Client: The target is glutaredoxin: MTRVKIYSTGTCPICDKAKSLLTKWGVAYQEIRVDQDQAGLKEMMQVSNNARTVPQITIDEKWIGGFTELTELHMDGELDDLIESPD

The starting design is a 90-residue minibinder: SPRREKYRGLKFRFFFRNRETGEESSSDESMTEEQYELLVKQMDRIMDAIDRIIDRVGPNNTIDVIVDVDRGVTLRYIVDGRTETVTIPP

Co-folded model of the target and the binder:
């Protein structure tokens, strides 16, 4: 079960950095490629109040924003319960 | 999270300092791979430094996080109307 979604495209360096941080922090996420998925693009616009830029990130269907907002949440401890424990 | 409760209302602003000019940019699009790697490398130490200053800064203030590949990561904040900084080396 993944609680984090990232809406992205294939030509988005900041999207790549955001995904790399989530992986490094051990936070599982679902990627939705809005350049390949028209329903995914609609979903992004609905959750983000019509944002047209990527990345957009949601946690538990709550819109967070982009890269720096994600980093802020990590730094203030709001991602702690999303971090997977290694076996 | 205890950090989450302690930090309620605190804001962060990220700046990426140009190596050649020294000018700060708040744009994510200007972030270099070196700046990204430095930020990620030092994240735990940044969080520890914030913990040490938070009681003086207060939860309704802003901490600037300045990423400089040559000098490290600098936290810039205001206490009693004066700017203070703490730098975590590269």
């Amino acid at each position: 079960m993944t609680r984090v979604k990232i809406y992205s495209t294939g030509t988005c360096p900041i999207c790549d950095k955001a995904k790399s941080l989530l992986t490094k922090w051990g936070v599982a996420y679902q990627e939705i490629r809005v350049d390949q998925d028209q329903a995914g693009l609609k979903e992004m616009m609905q959750v983000s109040n019509n944002a047209r830029t990527v990345p957009q990130i949601t946690i538990d269907e709550k819109w967070i924003g982009g890269f720096t907002e994600l980093t802020e949440l990590h730094m203030d401890g709001e991602l702690d319960d999303l971090i997977e424990s290694p076996d | 999270s205890p950090r989450r409760e302690k930090y309620r209302g605190l804001k962060f602003r990220f700046f990426f300092r140009n190596r050649e000019t020294g000018e700060e940019s708040s744009s994510d699009e200007s972030m270099t791979e070196e700046q990204y790697e430095l930020l990620v490398k030092q994240m735990d130490r940044i969080m520890d430094a914030i913990d040490r200053i938070i009681d003086r800064v207060g939860p309704n203030n802003t901490i600037d996080v300045i990423v400089d590949v040559d000098r490290g990561v600098t936290l810039r904040y205001i206490v009693d109307g004066r700017t203070e900084t703490v730098t975590i080396p590269p």

Where do they meet?

Consultant: On a mostly helical surface of the target. The binder's first strand lies against target Thr68, Thr71, Glu72 and Met75, while its second helix runs past target Lys17, Leu21, Lys24 and His74. Its first helix sits near target Asp76 and Glu78. Every structure and outcome here is a computed prediction, untested by experiment.

Client: Call the best design at each point the parent. What's the effect of p.Glu37Asp + p.Met47Asp on binding?

Consultant: Strongly positive in the prediction, so this becomes the parent. Both edits lie in the second helix. Glu37 has no stable partner, whereas the shorter Asp37 forms a salt bridge with target Lys17. Position 47 trades contact with target Met75 for a hydrogen bond to target His74. Either polar pairing could help, but their contributions aren't separated.

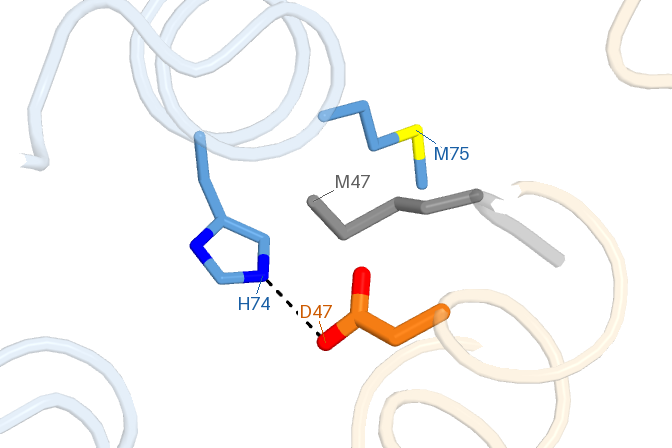
The p.Met47Asp edit beside target His74 and Met75, with the old side chain gray, the new one orange and target residues blue. Throughout, dashed lines are the polar contacts of just the one model drawn; the text follows the consensus of the predictions, so the two can differ.

Client: If we swap in p.Tyr36Ala, does the binder hold on any differently?

Consultant: Yes, it's predicted to hold on better, and the edit stays. In the second helix, Tyr36 touches target Ile14, Lys17 and Phe67. Alanine keeps the last two, and binder Met31 gains contact with target Ile14 and Phe67. Removing the ring may let that methionine settle onto the hydrophobic patch.

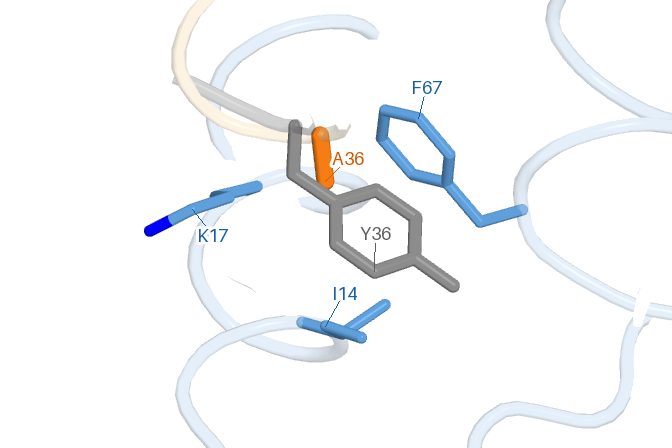
The p.Tyr36Ala edit beside target Ile14, Lys17 and Phe67.

Client: Does p.Arg4Glu make this a better binder?

Consultant: No, predicted binding is about the same, and the parent stands. Arg4, in the first helix, rests against target Met75 and hydrogen-bonds to its backbone. Glutamate finds no lasting contact, which suggests those interactions contribute little.

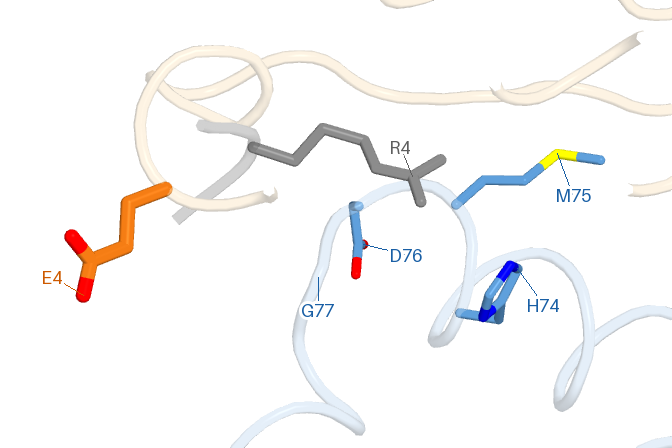
The p.Arg4Glu edit near target His74, Met75, Asp76 and Gly77.

Client: Would p.Phe12Met outcompete the parent for the target?

Consultant: Plausibly not; they're modelled as evenly matched, so Phe12 remains. This first-strand residue touches target Met75 and Asp76, and methionine keeps only Met75. Binder Ser1 and Arg3 pick up polar contacts with target Asp80, without a net benefit.

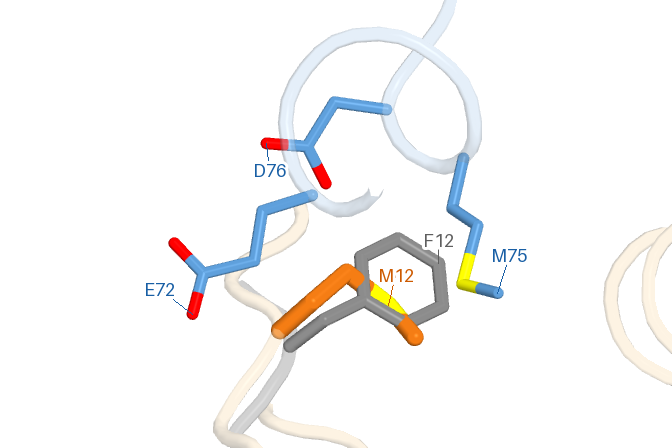
The p.Phe12Met edit beside target Glu72, Met75 and Asp76.

Client: What does p.Asp28Gly do to binding?

Consultant: Neutral, as computed, and it isn't kept. The binder's loop residue Asp28 hydrogen-bonds to target Thr68 but sits near the similarly charged target Glu69. Glycine only grazes Thr68. Losing a bond and relieving a repulsion may cancel out.

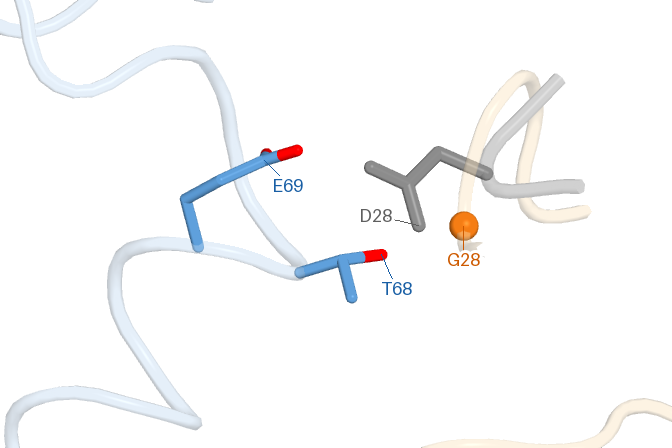
The p.Asp28Gly edit beside target Thr68 and Glu69.

Client: With p.Ala36Leu + p.Asp47Glu, does the binder's hold change?

Consultant: Yes, it's expected to weaken, so neither edit stays. Leu36 reaches target Ile14 as well as Lys17 and Phe67. Glu47 keeps the hydrogen bond to target His74 but leans on target Met75 instead. Binder Val40 also loses target Phe67. Renewed bulk at 36 may displace its neighbours, though the longer acid could also be responsible.

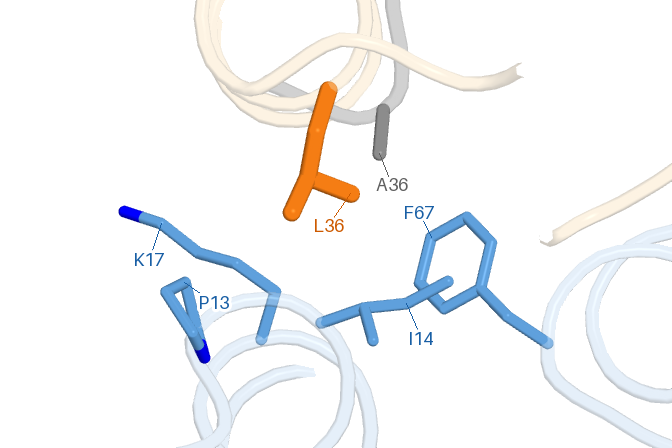
The p.Ala36Leu edit beside target Pro13, Ile14, Lys17 and Phe67.

Client: Does p.Phe12Val improve the binder?

Consultant: Yes, the prediction says it does, and this design becomes the parent. Valine touches target Met75 and Asp76 just as phenylalanine does. Meanwhile, binder Arg3 gains a hydrogen bond to the backbone of target His74, and binder Arg4 a salt bridge with target Asp81. A compact, beta-branched residue suits a strand and may let the first helix sit more favourably.

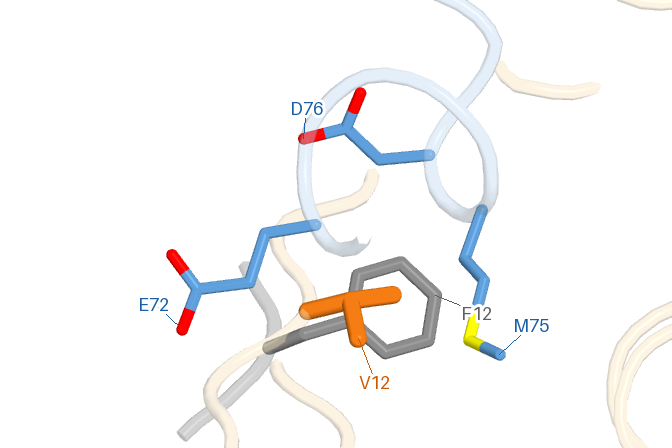
The p.Phe12Val edit beside target Glu72, Met75 and Asp76.

Client: Would p.Arg4Lys beat the parent to the target?

Consultant: Probably not; predicted binding is level, and arginine stays. Lysine preserves the salt bridge with target Asp81 and adds one with target Glu78. Salt bridges at an interface's edge often yield little, because water competes for the charges.

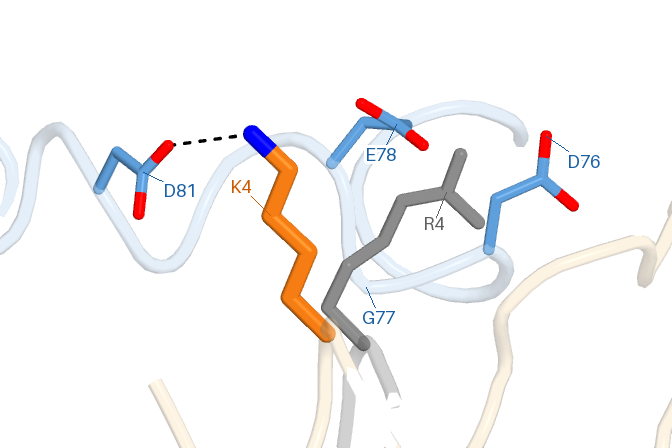
The p.Arg4Lys edit near target Asp76, Gly77, Glu78 and Asp81.

Client: What's the effect of p.Ser1Asp + p.Phe14Trp?

Consultant: Strongly negative for predicted binding, so both are dropped. The terminal Ser1 only brushes target Asp80 and Glu84, and aspartate puts a like charge near Glu84. In the first strand, Trp14 keeps phenylalanine's contacts with target Thr68, Thr71, Glu72 and Met75, adding a hydrogen bond to Thr71. Charge repulsion, crowding by the larger ring, or both may outweigh that bond.

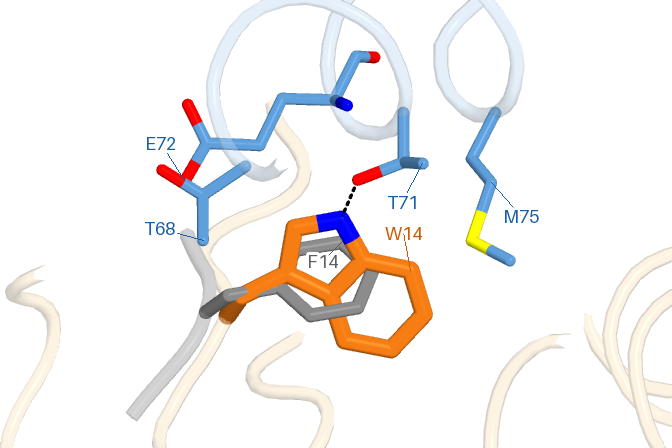
The p.Phe14Trp edit beside target Thr68, Thr71, Glu72 and Met75.

Client: If we swap in p.Arg4Phe, is the hold any different?

Consultant: Not really; it's modelled as much the same, and the parent stands. The ring lies against target Glu78 and Asp81, giving up arginine's salt bridge to the latter. That bridge appears dispensable.

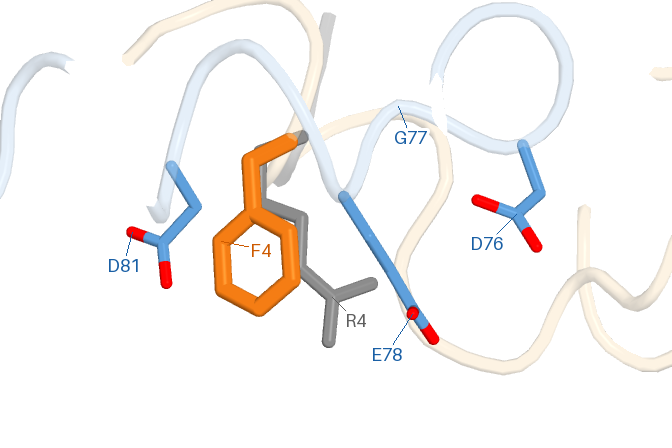
The p.Arg4Phe edit near target Asp76, Gly77, Glu78 and Asp81.

Client: Does p.Asp47Gly make a better binder?

Consultant: No, it's computed to be no different, so Asp47 remains. Glycine loses the hydrogen bond to target His74 and just skims target Met75, while the backbone of binder Val12 gains a bond to target Asp76. Either the His74 bond matters little or adjustments elsewhere compensate.

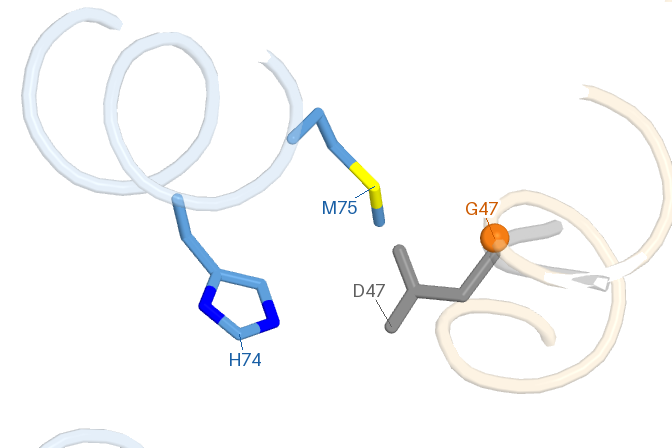
The p.Asp47Gly edit beside target His74 and Met75.

Client: Would p.Arg4Asp outcompete the parent?

Consultant: Plausibly not; the prediction is a tie, and the parent is kept. Aspartate loses the bridge to target Asp81 and finds no replacement, and binder Arg3 loses its bond to target His74. Position 4 seems indifferent even to charge reversal.

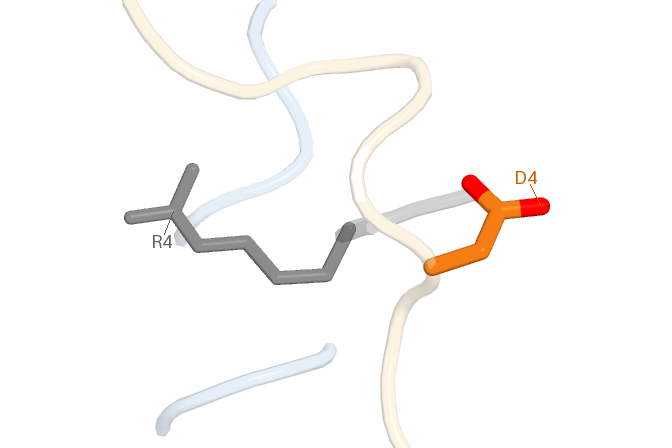
The p.Arg4Asp edit, with the old binder laid onto the new pose and no target residue close enough to draw.

Client: How does p.Phe14Leu affect binding?

Consultant: Positively, by prediction, making this the parent. Leucine retains contact with target Thr68, Glu72 and Met75, along with the backbone hydrogen bond to Glu72, but lets go of Thr71. Binder Asp28 now rests against target Gly66 and Phe67. A smaller hydrophobic side chain may fit this helix face more easily, consistent with the poor showing of the tryptophan design.

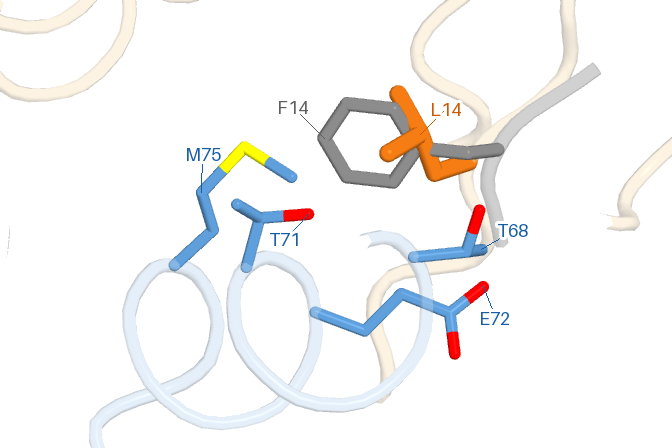
The p.Phe14Leu edit beside target Thr68, Thr71, Glu72 and Met75.

Client: Does swapping in p.Ala36Ile + p.Ile50His change the hold?

Consultant: Yes, the modelled hold loosens, and both are discarded. Ile36 adds contact with target Ile14, but binder Leu39 loses target Thr71, and binder Val40 loses target Lys17 and Phe67. Farther along the second helix, His50 touches target Met75 as isoleucine does. Bulk at 36 is again a suspect, although histidine can't be cleared.

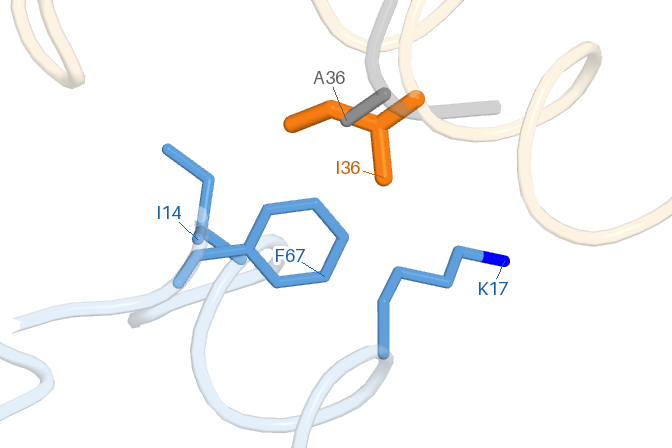
The p.Ala36Ile edit beside target Ile14, Lys17 and Phe67.

Client: Is the binder better with p.Ile50Lys?

Consultant: No, its expected binding is about equal, so Ile50 stays. Lysine's long carbon chain can preserve the contact with target Met75, and it adds a hydrogen bond to that residue's backbone. Binder Met43 loses target Thr71, perhaps offsetting the gain.

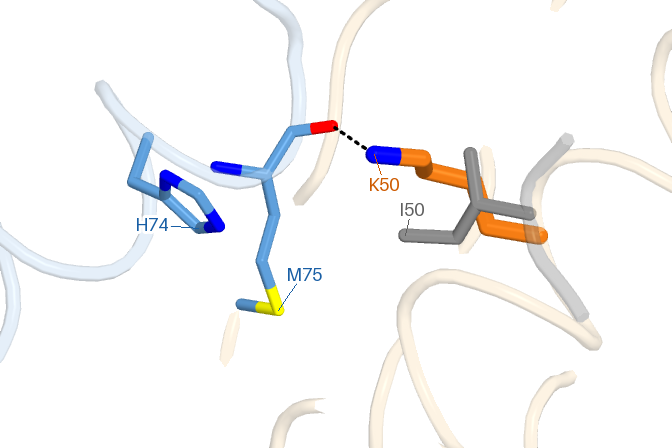
The p.Ile50Lys edit beside target His74 and Met75.

Client: Would p.Arg8Ala + p.Val12Met win out over the parent?

Consultant: Plausibly not; they look even in the prediction, and neither edit is kept. Loop position 8 has no persistent target contact either way. Met12 touches target Met75 and Asp76 like valine. Methionine thus ties with phenylalanine in one setting and valine in another, so size alone doesn't explain position 12.

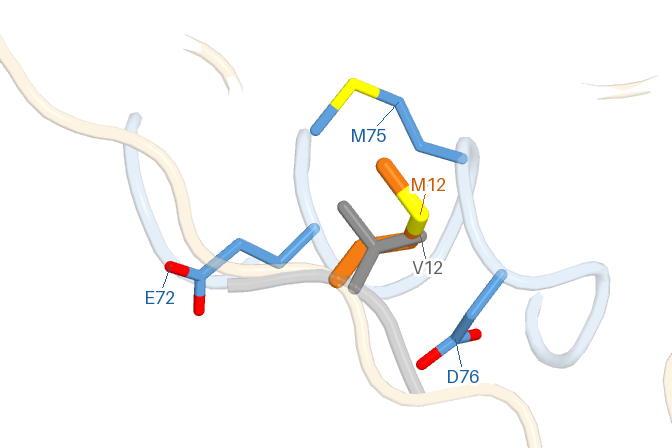
The p.Val12Met edit beside target Glu72, Met75 and Asp76.

Client: What's the effect of p.Leu14Lys + p.Glu33Arg on binding?

Consultant: Negative, as modelled, so the parent stands. Lys14 keeps leucine's contacts, adds target Thr71 and hydrogen-bonds to target Thr68, but may pay for partly burying a charge. In the second helix, Arg33 still touches target Pro13 but forfeits glutamate's salt bridge with target Lys17. Either change could account for the loss.

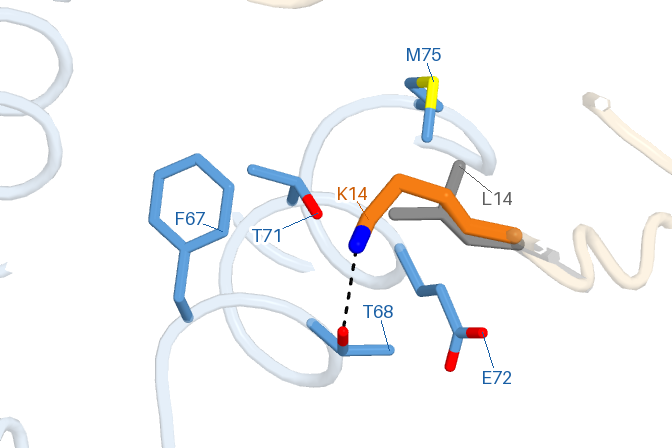
The p.Leu14Lys edit beside target Phe67, Thr68, Thr71, Glu72 and Met75.

Client: If we swap in p.Val12Phe + p.Asp47Glu, does it hold differently?

Consultant: Yes, it's predicted to hold less well, and both are set aside. Phe12 keeps valine's partners and adds a backbone hydrogen bond to target Asp76, while Glu47 still bonds to target His74. However, binder Leu14 loses target Met75, and binder Leu10 loses target Asp76. That fits valine's earlier advantage over the ring, though Glu47 may contribute.

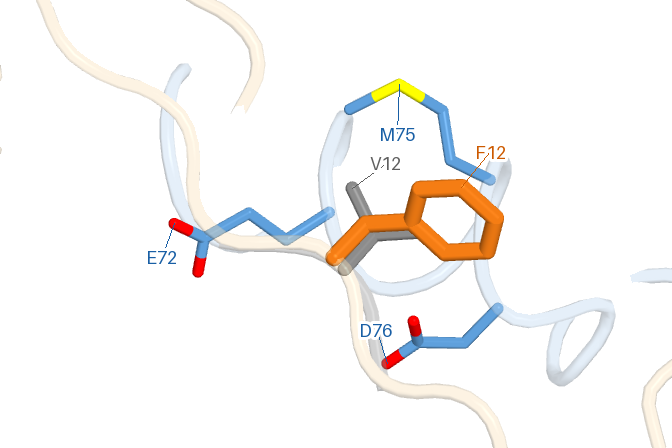
The p.Val12Phe edit beside target Glu72, Met75 and Asp76.

Client: Does p.Leu39Lys make this a better binder?

Consultant: No, a far worse one in the prediction, so leucine stays. From the second helix, Leu39 nestles against target Phe67 and Thr71. Lysine keeps only Phe67, and the disturbance spreads: binder Tyr7 and Leu10 lose target Asp76, and binder Val12 loses target Met75. A charge in this hydrophobic contact probably unsettles the wider interface.

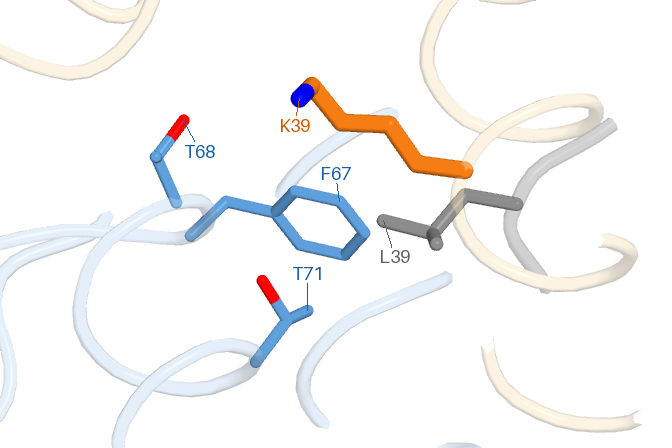
The p.Leu39Lys edit beside target Phe67, Thr68 and Thr71.

Client: Which design is best overall?

Consultant: The one carrying p.Phe12Val + p.Phe14Leu + p.Tyr36Ala + p.Glu37Asp + p.Met47Asp. It's predicted to bind far better than the start, with a confidently modelled interface.

Its sequence is: SPRREKYRGLKVRLFFRNRETGEESSSDESMTEEQADLLVKQMDRIDDAIDRIIDRVGPNNTIDVIVDVDRGVTLRYIVDGRTETVTIPP

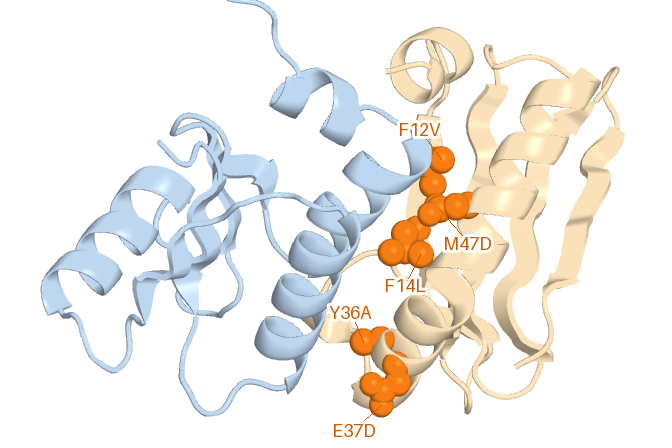
The whole final complex, with the target pale blue, the binder pale orange and side chains that differ from the start as orange spheres.

Client: So what does this target want from a binder?

Consultant: The predictions favour modestly sized hydrophobic side chains against the target's stretch from Phe67 to Asp76. On the binder, that means valine at 12, leucine at 14, alanine at 36 and leucine at 39, each supported by a single-edit comparison. They also favour acids at binder positions 33 and 37, facing target Lys17, although that evidence comes from paired edits.

Binder position 47 accepts aspartate or glycine near target His74, whereas glutamate appears only in losing pairs. Position 50 tolerates lysine, and position 4 takes either charge or an aromatic ring.

The clearest thing to avoid is lysine at binder position 39. Aromatic rings at 12, 14 and 36 also fare worse than the smaller residues chosen there. With less certainty, avoid leucine or isoleucine at 36, lysine at 14, and an acid at position 1 near target Glu84. An extra contact or hydrogen bond at the edited residue doesn't ensure better predicted binding, so check what its neighbours gain or lose.